The target is PTS sugar transporter subunit IIA.

Target sequence: MFDLSSILKKNGVMSPVLCYSRKKIFEIIAAQGASLTGLSNTEIITGLNSREKIGTTYIQNGFALPHMIIPDSAAESAVFLVLENPISYGQMEDIKADIILALFLHQDTVEEDADTIEETSLILSDIAITKSIRSLRNIPNQIYLLIVNVCAREKSS

Starting minibinder sequence: MNEEKLEKIIERLKKEYEKVKEEAKKIMEEKSKDGGISEEEAIRLLFIAILKIDILLYKFMKELKKE

Structure prediction before any mutation:
């Protein structure tokens, strides 16, 4: 079962991040993702860019979900970024993001747990939750705890 | 390396993504007429369909590495 709290570490939450482009966001994600997954920086950049070229990974309310499937030999991981200011994220300039969750998942996780991944993404992108995340921009450990609490509530249902 | 083949795969999957988007748009339009599937349900359908496209991208990229 997909569980964000099992793959997101405290040092995987980066906030605040000063950044002006999606290209730079993907570079930051790839640097951290390479350390976490064991994949090369180039593999991650290629995977994230290839996925985004198919269609935007923007969800709603300033929240975006760049993601890629990784080989079973690599470690499933997550990186959570909160930007100091929203940036243009998609192909249209009026789509701006400041909360980014990057996911590196095995194929079986995506196939078997798609509904759980989607539910987690919708909860984290809810307007009330995104407001709470932004209020904690300067306290990243509290952002981490908020995410863990969200995941715990999902499991108790 | 294999960049031309990767770009062809991306373009093919982009067409599938646009087809899924158009289907979701039609569902949302029918919801406004009939009080059917909510906007949240249409977004969920699109998200799940797009994740299946992610699997196809990975499979194609893995095959490119074997070549």

The structures described here, like every gain, loss and tie, are computed estimates rather than measurements.

The first variant carries p.Asp54Ala. In the starting design, Asp54 sits on the binder's second helix, where it forms a salt bridge with target Arg51 and a hydrogen bond with target His67. The variant comes out ahead in the prediction and becomes the baseline. Ala54 gives up both polar interactions and rests against target Ile69 instead. A carboxylate must shed water to enter an interface, and its partners here may not repay that cost, so a small nonpolar group seems the better fit.

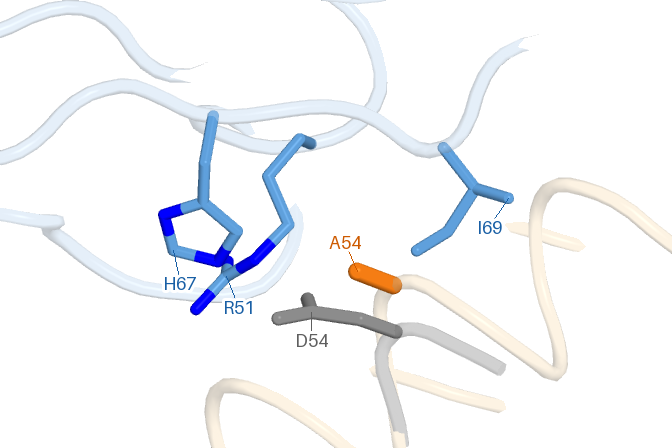
The p.Asp54Ala site, with the old side chain in gray, the new one in orange, and target Arg51, His67 and Ile69 in blue. Only one of the repeated predictions is pictured each time, with dashes for its possible hydrogen bonds; the text follows the consensus of the predictions, so the two can differ.

With Ala54 in place, p.Leu51Val alters a second-helix leucine that lies against target Val110 and Ala114. The prediction puts this variant far behind the baseline, and it yields no reliable binding arrangement. Valine is also hydrophobic, but it is shorter and branches next to the backbone, so it may fail to reach the target surface while also suiting the helix less well.

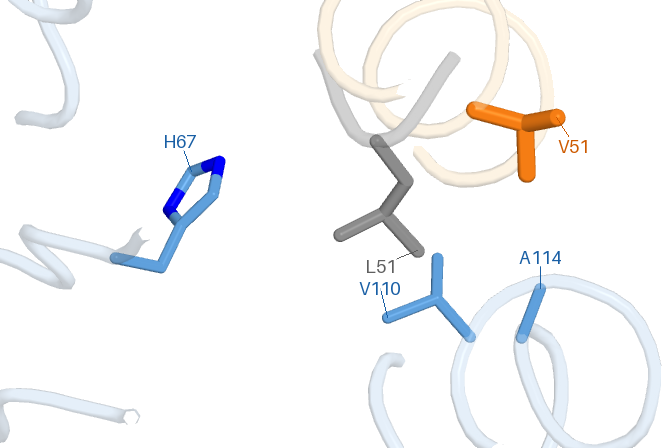
The p.Leu51Val variant laid onto the baseline pose, beside target His67, Val110 and Ala114.

On the binder's first helix, p.Tyr17Ile replaces a tyrosine that touches target Gly55. This variant falls far behind, with no trustworthy placement on the target. Glycine leaves its backbone exposed, and a broad aromatic ring can probably cover such a spot in a way that a short, branched isoleucine cannot.

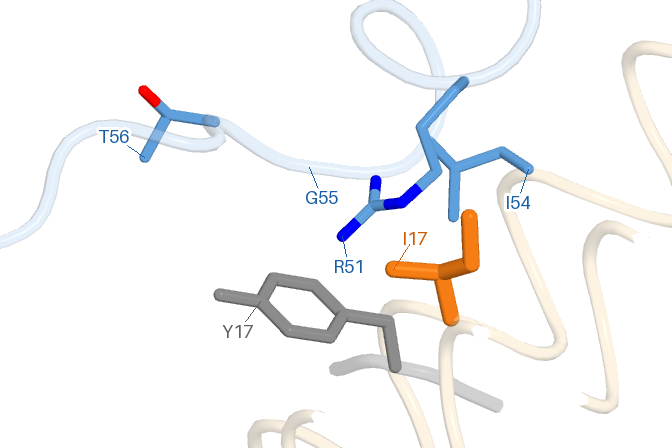
The p.Tyr17Ile variant superimposed on the baseline pose, with target Arg51, Ile54, Gly55 and Thr56.

The mutation p.Ile10Arg lies earlier in the same helix, where Ile10 meets target Ser50 and Lys53. It comes out far behind in the prediction, and the geometry of the complex becomes uncertain. Isoleucine can lie along the hydrocarbon stem of a lysine, whereas arginine would bring a positive charge close to the one on target Lys53. Repulsion and lost nonpolar contact are both plausible causes.

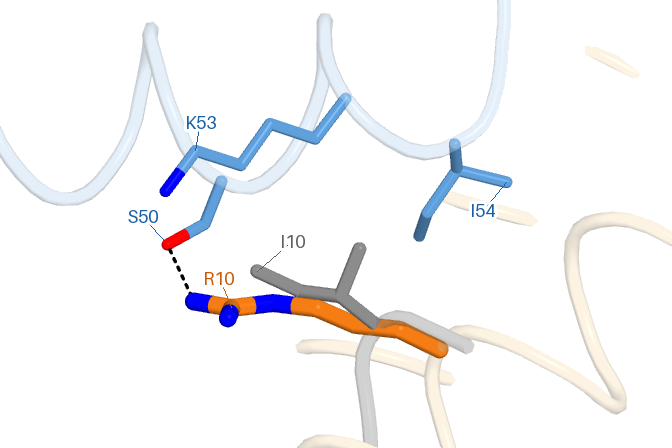
The p.Ile10Arg site with target Ser50, Lys53 and Ile54.

In p.Lys59Glu, the charge is reversed on a second-helix residue that only grazes target Gln107. The variant ends up far behind the baseline. No dependable pose emerges, and so faint an original contact does not explain so large an effect. One possibility is that an added negative charge is unwelcome near an acidic stretch of the target that includes Glu111.

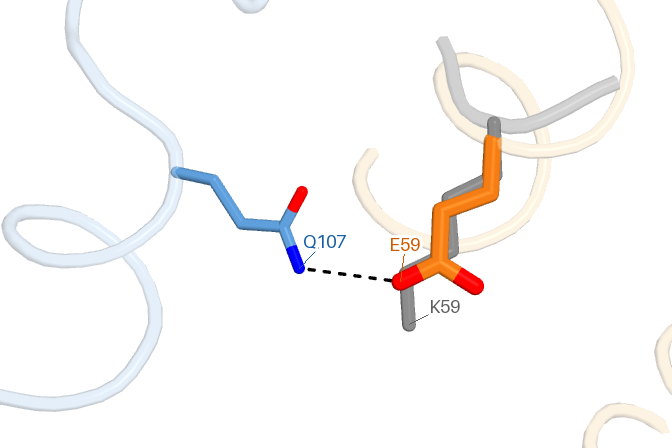
The p.Lys59Glu site next to target Gln107.

Next, p.Ile50Met changes a second-helix isoleucine that makes only glancing contact with target Arg51, Thr56 and His67. This variant comes out far ahead in the prediction, and Met50 joins Ala54 in the baseline. The methionine settles against target Ile59 and His67. Its longer, unbranched and flexible side chain probably reaches into space that isoleucine leaves empty, improving the fit without burying a charge.

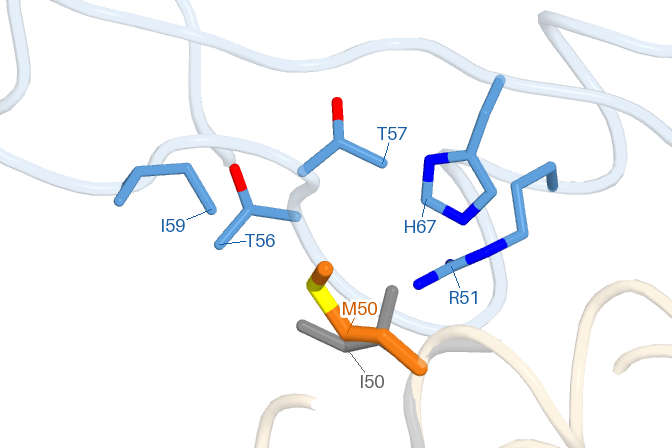
The p.Ile50Met site among target Arg51, Thr56, Thr57, Ile59 and His67.

Toward the start of the second helix, p.Ile43Thr swaps out a residue that just brushes target Glu118. The result is about level with the baseline, which keeps Ile43. Threonine brushes the same glutamate just as lightly, suggesting that this peripheral position contributes little with either a nonpolar or a small polar side chain.

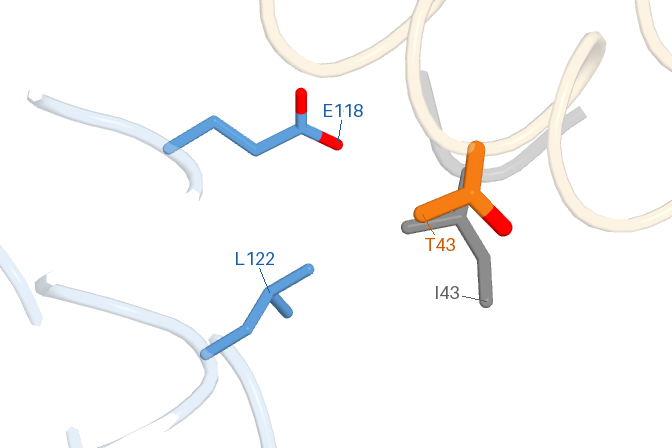
The p.Ile43Thr site with target Glu118 and Leu122.

The mutation p.Ile48Met lengthens a second-helix side chain in marginal contact with target Ala114 and Asp115. The prediction is essentially unchanged, and the mutation is not retained. Met48 makes fuller contact with target Ala114 and reaches Glu118, but binder Leu51 loses its contact with target Ile117. The gain at one position may simply cancel the loss at its neighbor.

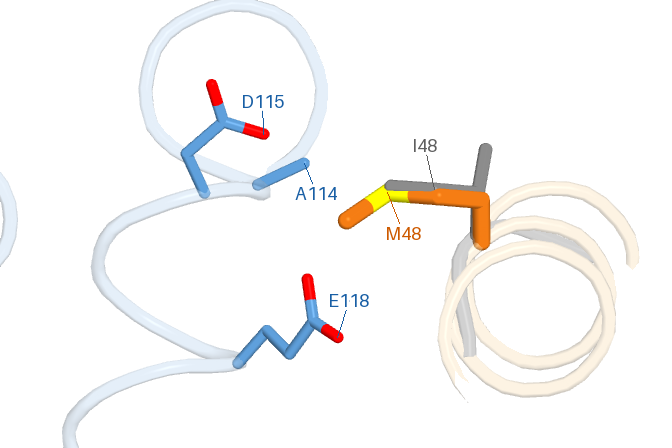
The p.Ile48Met site facing target Ala114, Asp115 and Glu118.

With p.Leu46Lys, a charge replaces a second-helix leucine that has no consistent contact with the target. The variant roughly ties with the baseline, so Leu46 stays. The lysine finds no steady partner either, and although binder Ile43 now touches target Leu122, no net benefit follows. Position 46 probably tolerates the charge because it lies outside the binding surface.

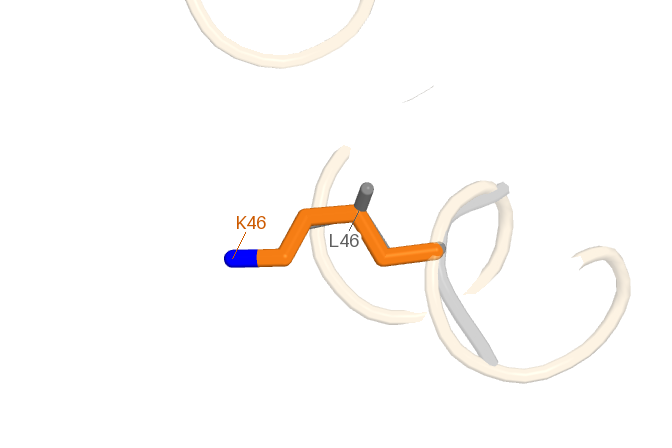
The p.Leu46Lys site, with no target residue near enough to be drawn.

The variant p.Arg44Tyr replaces a second-helix arginine that forms salt bridges with target Asp115 and Glu118 and also lies along the Glu118 side chain. It comes out far behind, and the binder can no longer be placed with confidence. Tyrosine offers bulk and a hydroxyl group but no positive charge, which is likely what this acidic patch of the target favors.

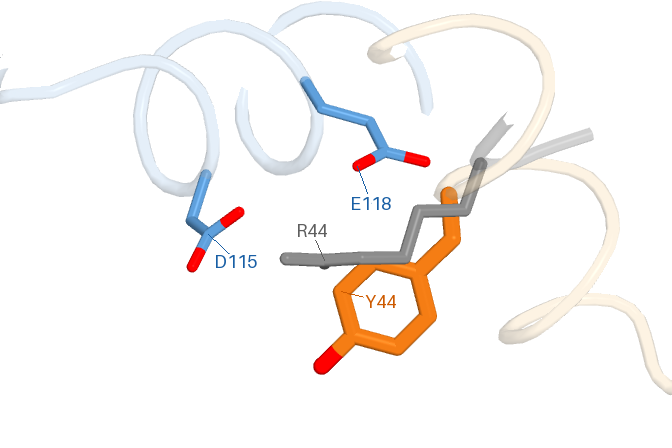
The p.Arg44Tyr variant laid onto the baseline pose, near target Asp115 and Glu118.

Farther along the second helix, p.Leu57Gln changes a leucine nestled against target Ser50, Arg51 and Ile54. The prediction leaves this variant far behind. Gln57 still touches target Ser50 and Arg51 and adds a hydrogen bond to the backbone of target Gly47, while binder Ile48 gains contact with target Ala114. Position 57 no longer meets target Ile54, however. The new hydrogen bond apparently cannot make up for losing that hydrophobic contact and drawing an amide out of water.

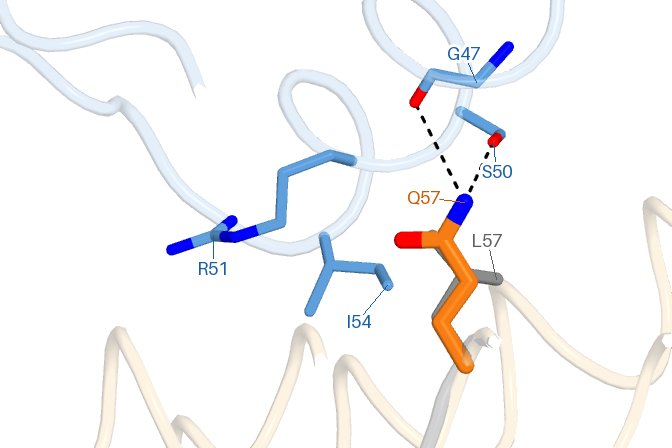
The p.Leu57Gln site with target Gly47, Ser50, Arg51 and Ile54.

The mutation p.Ile55Arg affects a second-helix isoleucine surrounded by target Ile69, Gln107, Val110 and Glu111. This variant trails far behind the baseline and has no credible bound pose. Although arginine could in principle pair with target Glu111, its long, charged side chain probably fits poorly against target Ile69 and Val110, where a compact hydrophobic group sits comfortably.

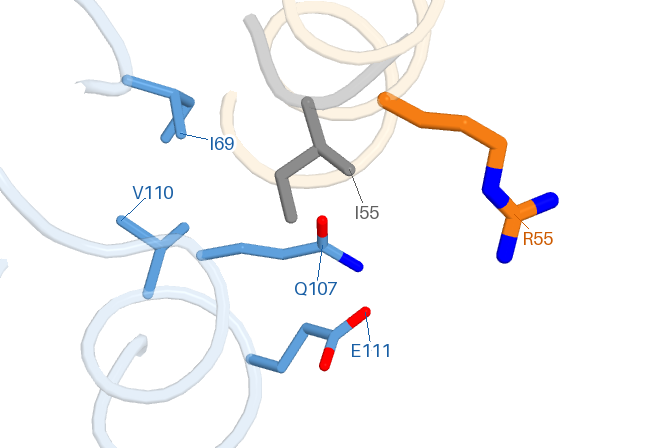
The p.Ile55Arg variant overlaid on the baseline pose, with target Ile69, Gln107, Val110 and Glu111.

Back on the first helix, p.Leu13Lys replaces a leucine that leans on target Ile54. The variant comes out far behind in the prediction, with its position on the target unresolved. Binder Leu13, Lys14, Ile53 and Leu57 all gather around this target isoleucine, and exchanging Leu13 for a charged residue likely disrupts their largely nonpolar enclosure.

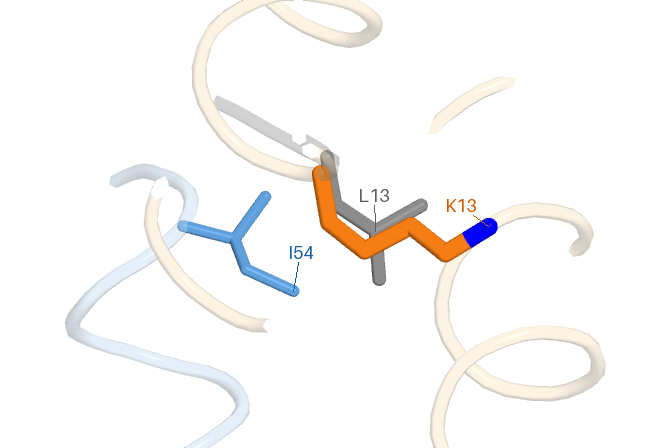
The p.Leu13Lys site beside target Ile54.

In p.Ile53Phe, an aromatic ring takes the place of a second-helix isoleucine that contacts target Arg51 and Ile54. The variant is neither clearly ahead nor behind, and the baseline keeps Ile53. Phe53 stays against target Ile54 but loses Arg51, which instead forms a backbone hydrogen bond with binder Met50. The position seems able to accept a larger hydrophobic residue that still covers target Ile54.

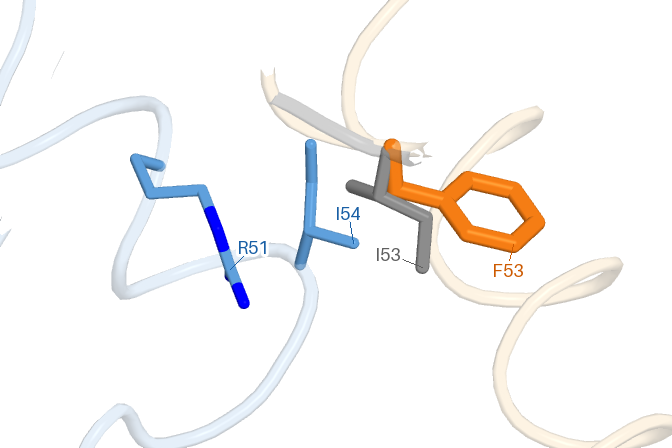
The p.Ile53Phe site with target Arg51 and Ile54.

The mutation p.Ala54Gln revisits binder position 54, where alanine now rests against target Ile69. It lands far behind the baseline, and no convincing complex is predicted. Glutamine is neutral, so the earlier advantage of alanine over aspartate is probably about more than charge. Taken together, the three residues suggest a tight spot that disfavors larger polar side chains, though they do not separate size from polarity.

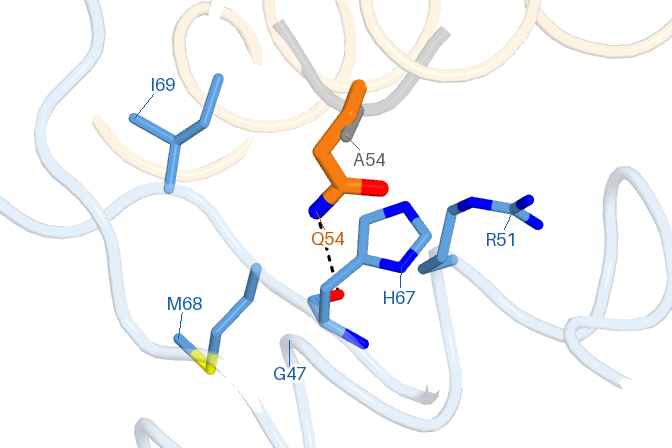
The p.Ala54Gln site among target Gly47, Arg51, His67, Met68 and Ile69.

One helical turn later, p.Tyr58Ile replaces a binder tyrosine that spreads across target Ile69, Ile70 and Pro71. In the prediction this variant is far behind, lacking a well-defined binding mode. Aromatic rings often stack favorably against proline, and isoleucine probably has neither the reach nor the flat face to span this stretch of strand and loop.

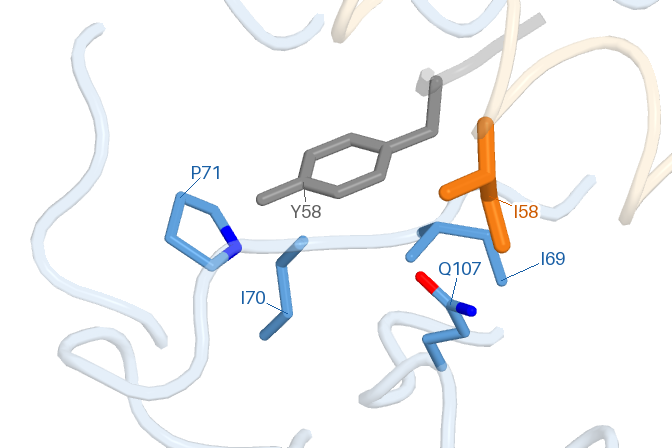
The p.Tyr58Ile variant laid onto the baseline pose, with target Ile69, Ile70, Pro71 and Gln107.

The variant p.Lys59Gln returns to the binder lysine that skims target Gln107. It comes out about even with the baseline and is not carried forward. Gln59 forms a hydrogen bond with target Gln107, perhaps too exposed to water to add much. Since the positive charge appears dispensable, the setback with glutamate more likely reflects the negative charge it introduces.

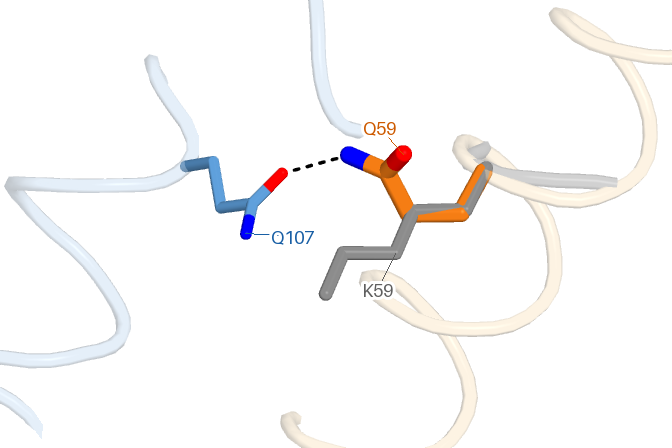
The p.Lys59Gln site next to target Gln107.

With p.Leu13Gly, the first-helix leucine that leans on target Ile54 is exchanged for the smallest residue. The prediction places the variant far behind. Gly13 retains only a trace of that contact, and new contacts from binder Ile10 to target Ile54 and from binder Ile48 to target Ala114 do not compensate. Glycine may also loosen the helix, but the simplest explanation shared with the lysine variant is that this position needs nonpolar bulk.

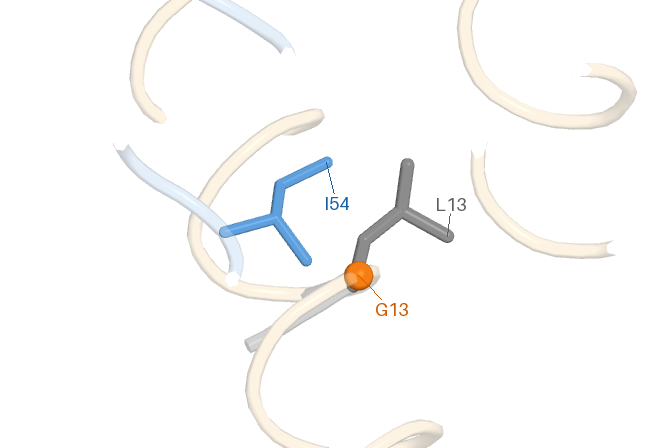
The p.Leu13Gly site beside target Ile54.

At the adjacent position, p.Lys14Asp changes a binder lysine that also lies against target Ile54. This variant comes out behind, and the baseline stands. Asp14 still touches target Ile54, as binder Ile10 now does too, so the contacts alone do not account for the result. Aspartate's lower helix propensity, or its charge held close to a hydrophobic neighbor, may be responsible.

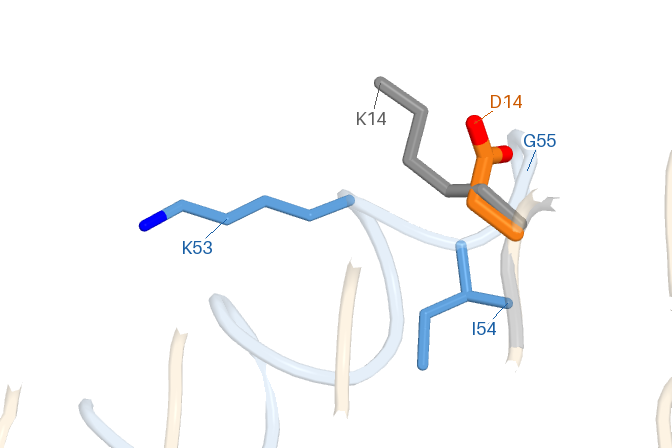
The p.Lys14Asp site with target Lys53, Ile54 and Gly55.

The best design overall carries p.Ile50Met and p.Asp54Ala. It comes out far ahead of the starting design, and its interface is predicted with confidence.

Final sequence: MNEEKLEKIIERLKKEYEKVKEEAKKIMEEKSKDGGISEEEAIRLLFIAMLKIAILLYKFMKELKKE

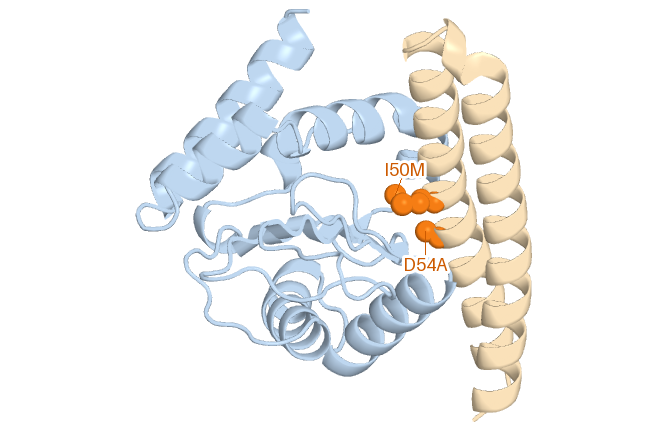
The whole final complex, with the target in pale blue, the binder in pale orange, and the side chains introduced by p.Ile50Met and p.Asp54Ala as orange spheres.

Against this target, the predictions favor a binder whose second helix presents a closely fitted nonpolar face. That means a long, flexible methionine at position 50 for target Ile59 and His67, and a small alanine at 54 for target Ile69. Around them, binder Leu51 and Ile55 supply aliphatic bulk against target Val110 and its neighbors, while binder Tyr58 lays a ring across target Ile69 to Pro71. Target Ile54 is best enclosed by leucines at binder positions 13 and 57, with isoleucine or phenylalanine at 53 and lysine in preference to aspartate at 14. Nearby on the first helix, a nonpolar Ile10 and an aromatic Tyr17 are favored.

Charge is favored where it complements the target, most clearly at binder Arg44 opposite target Asp115 and Glu118. The modelled interface also includes salt bridges from binder Glu7 to target Lys53 and from binder Lys65 to target Glu43, along with broad contact from binder Phe47, though no variant tests these residues. Binder positions 43, 46 and 48 tolerate the mutations tried, and 59 accepts glutamine but not glutamate. The predictions argue against shortening the main hydrophobic side chains, replacing the tyrosine rings with isoleucine, or putting polar and charged groups into the nonpolar face, even when a hydrogen bond or salt bridge is on offer.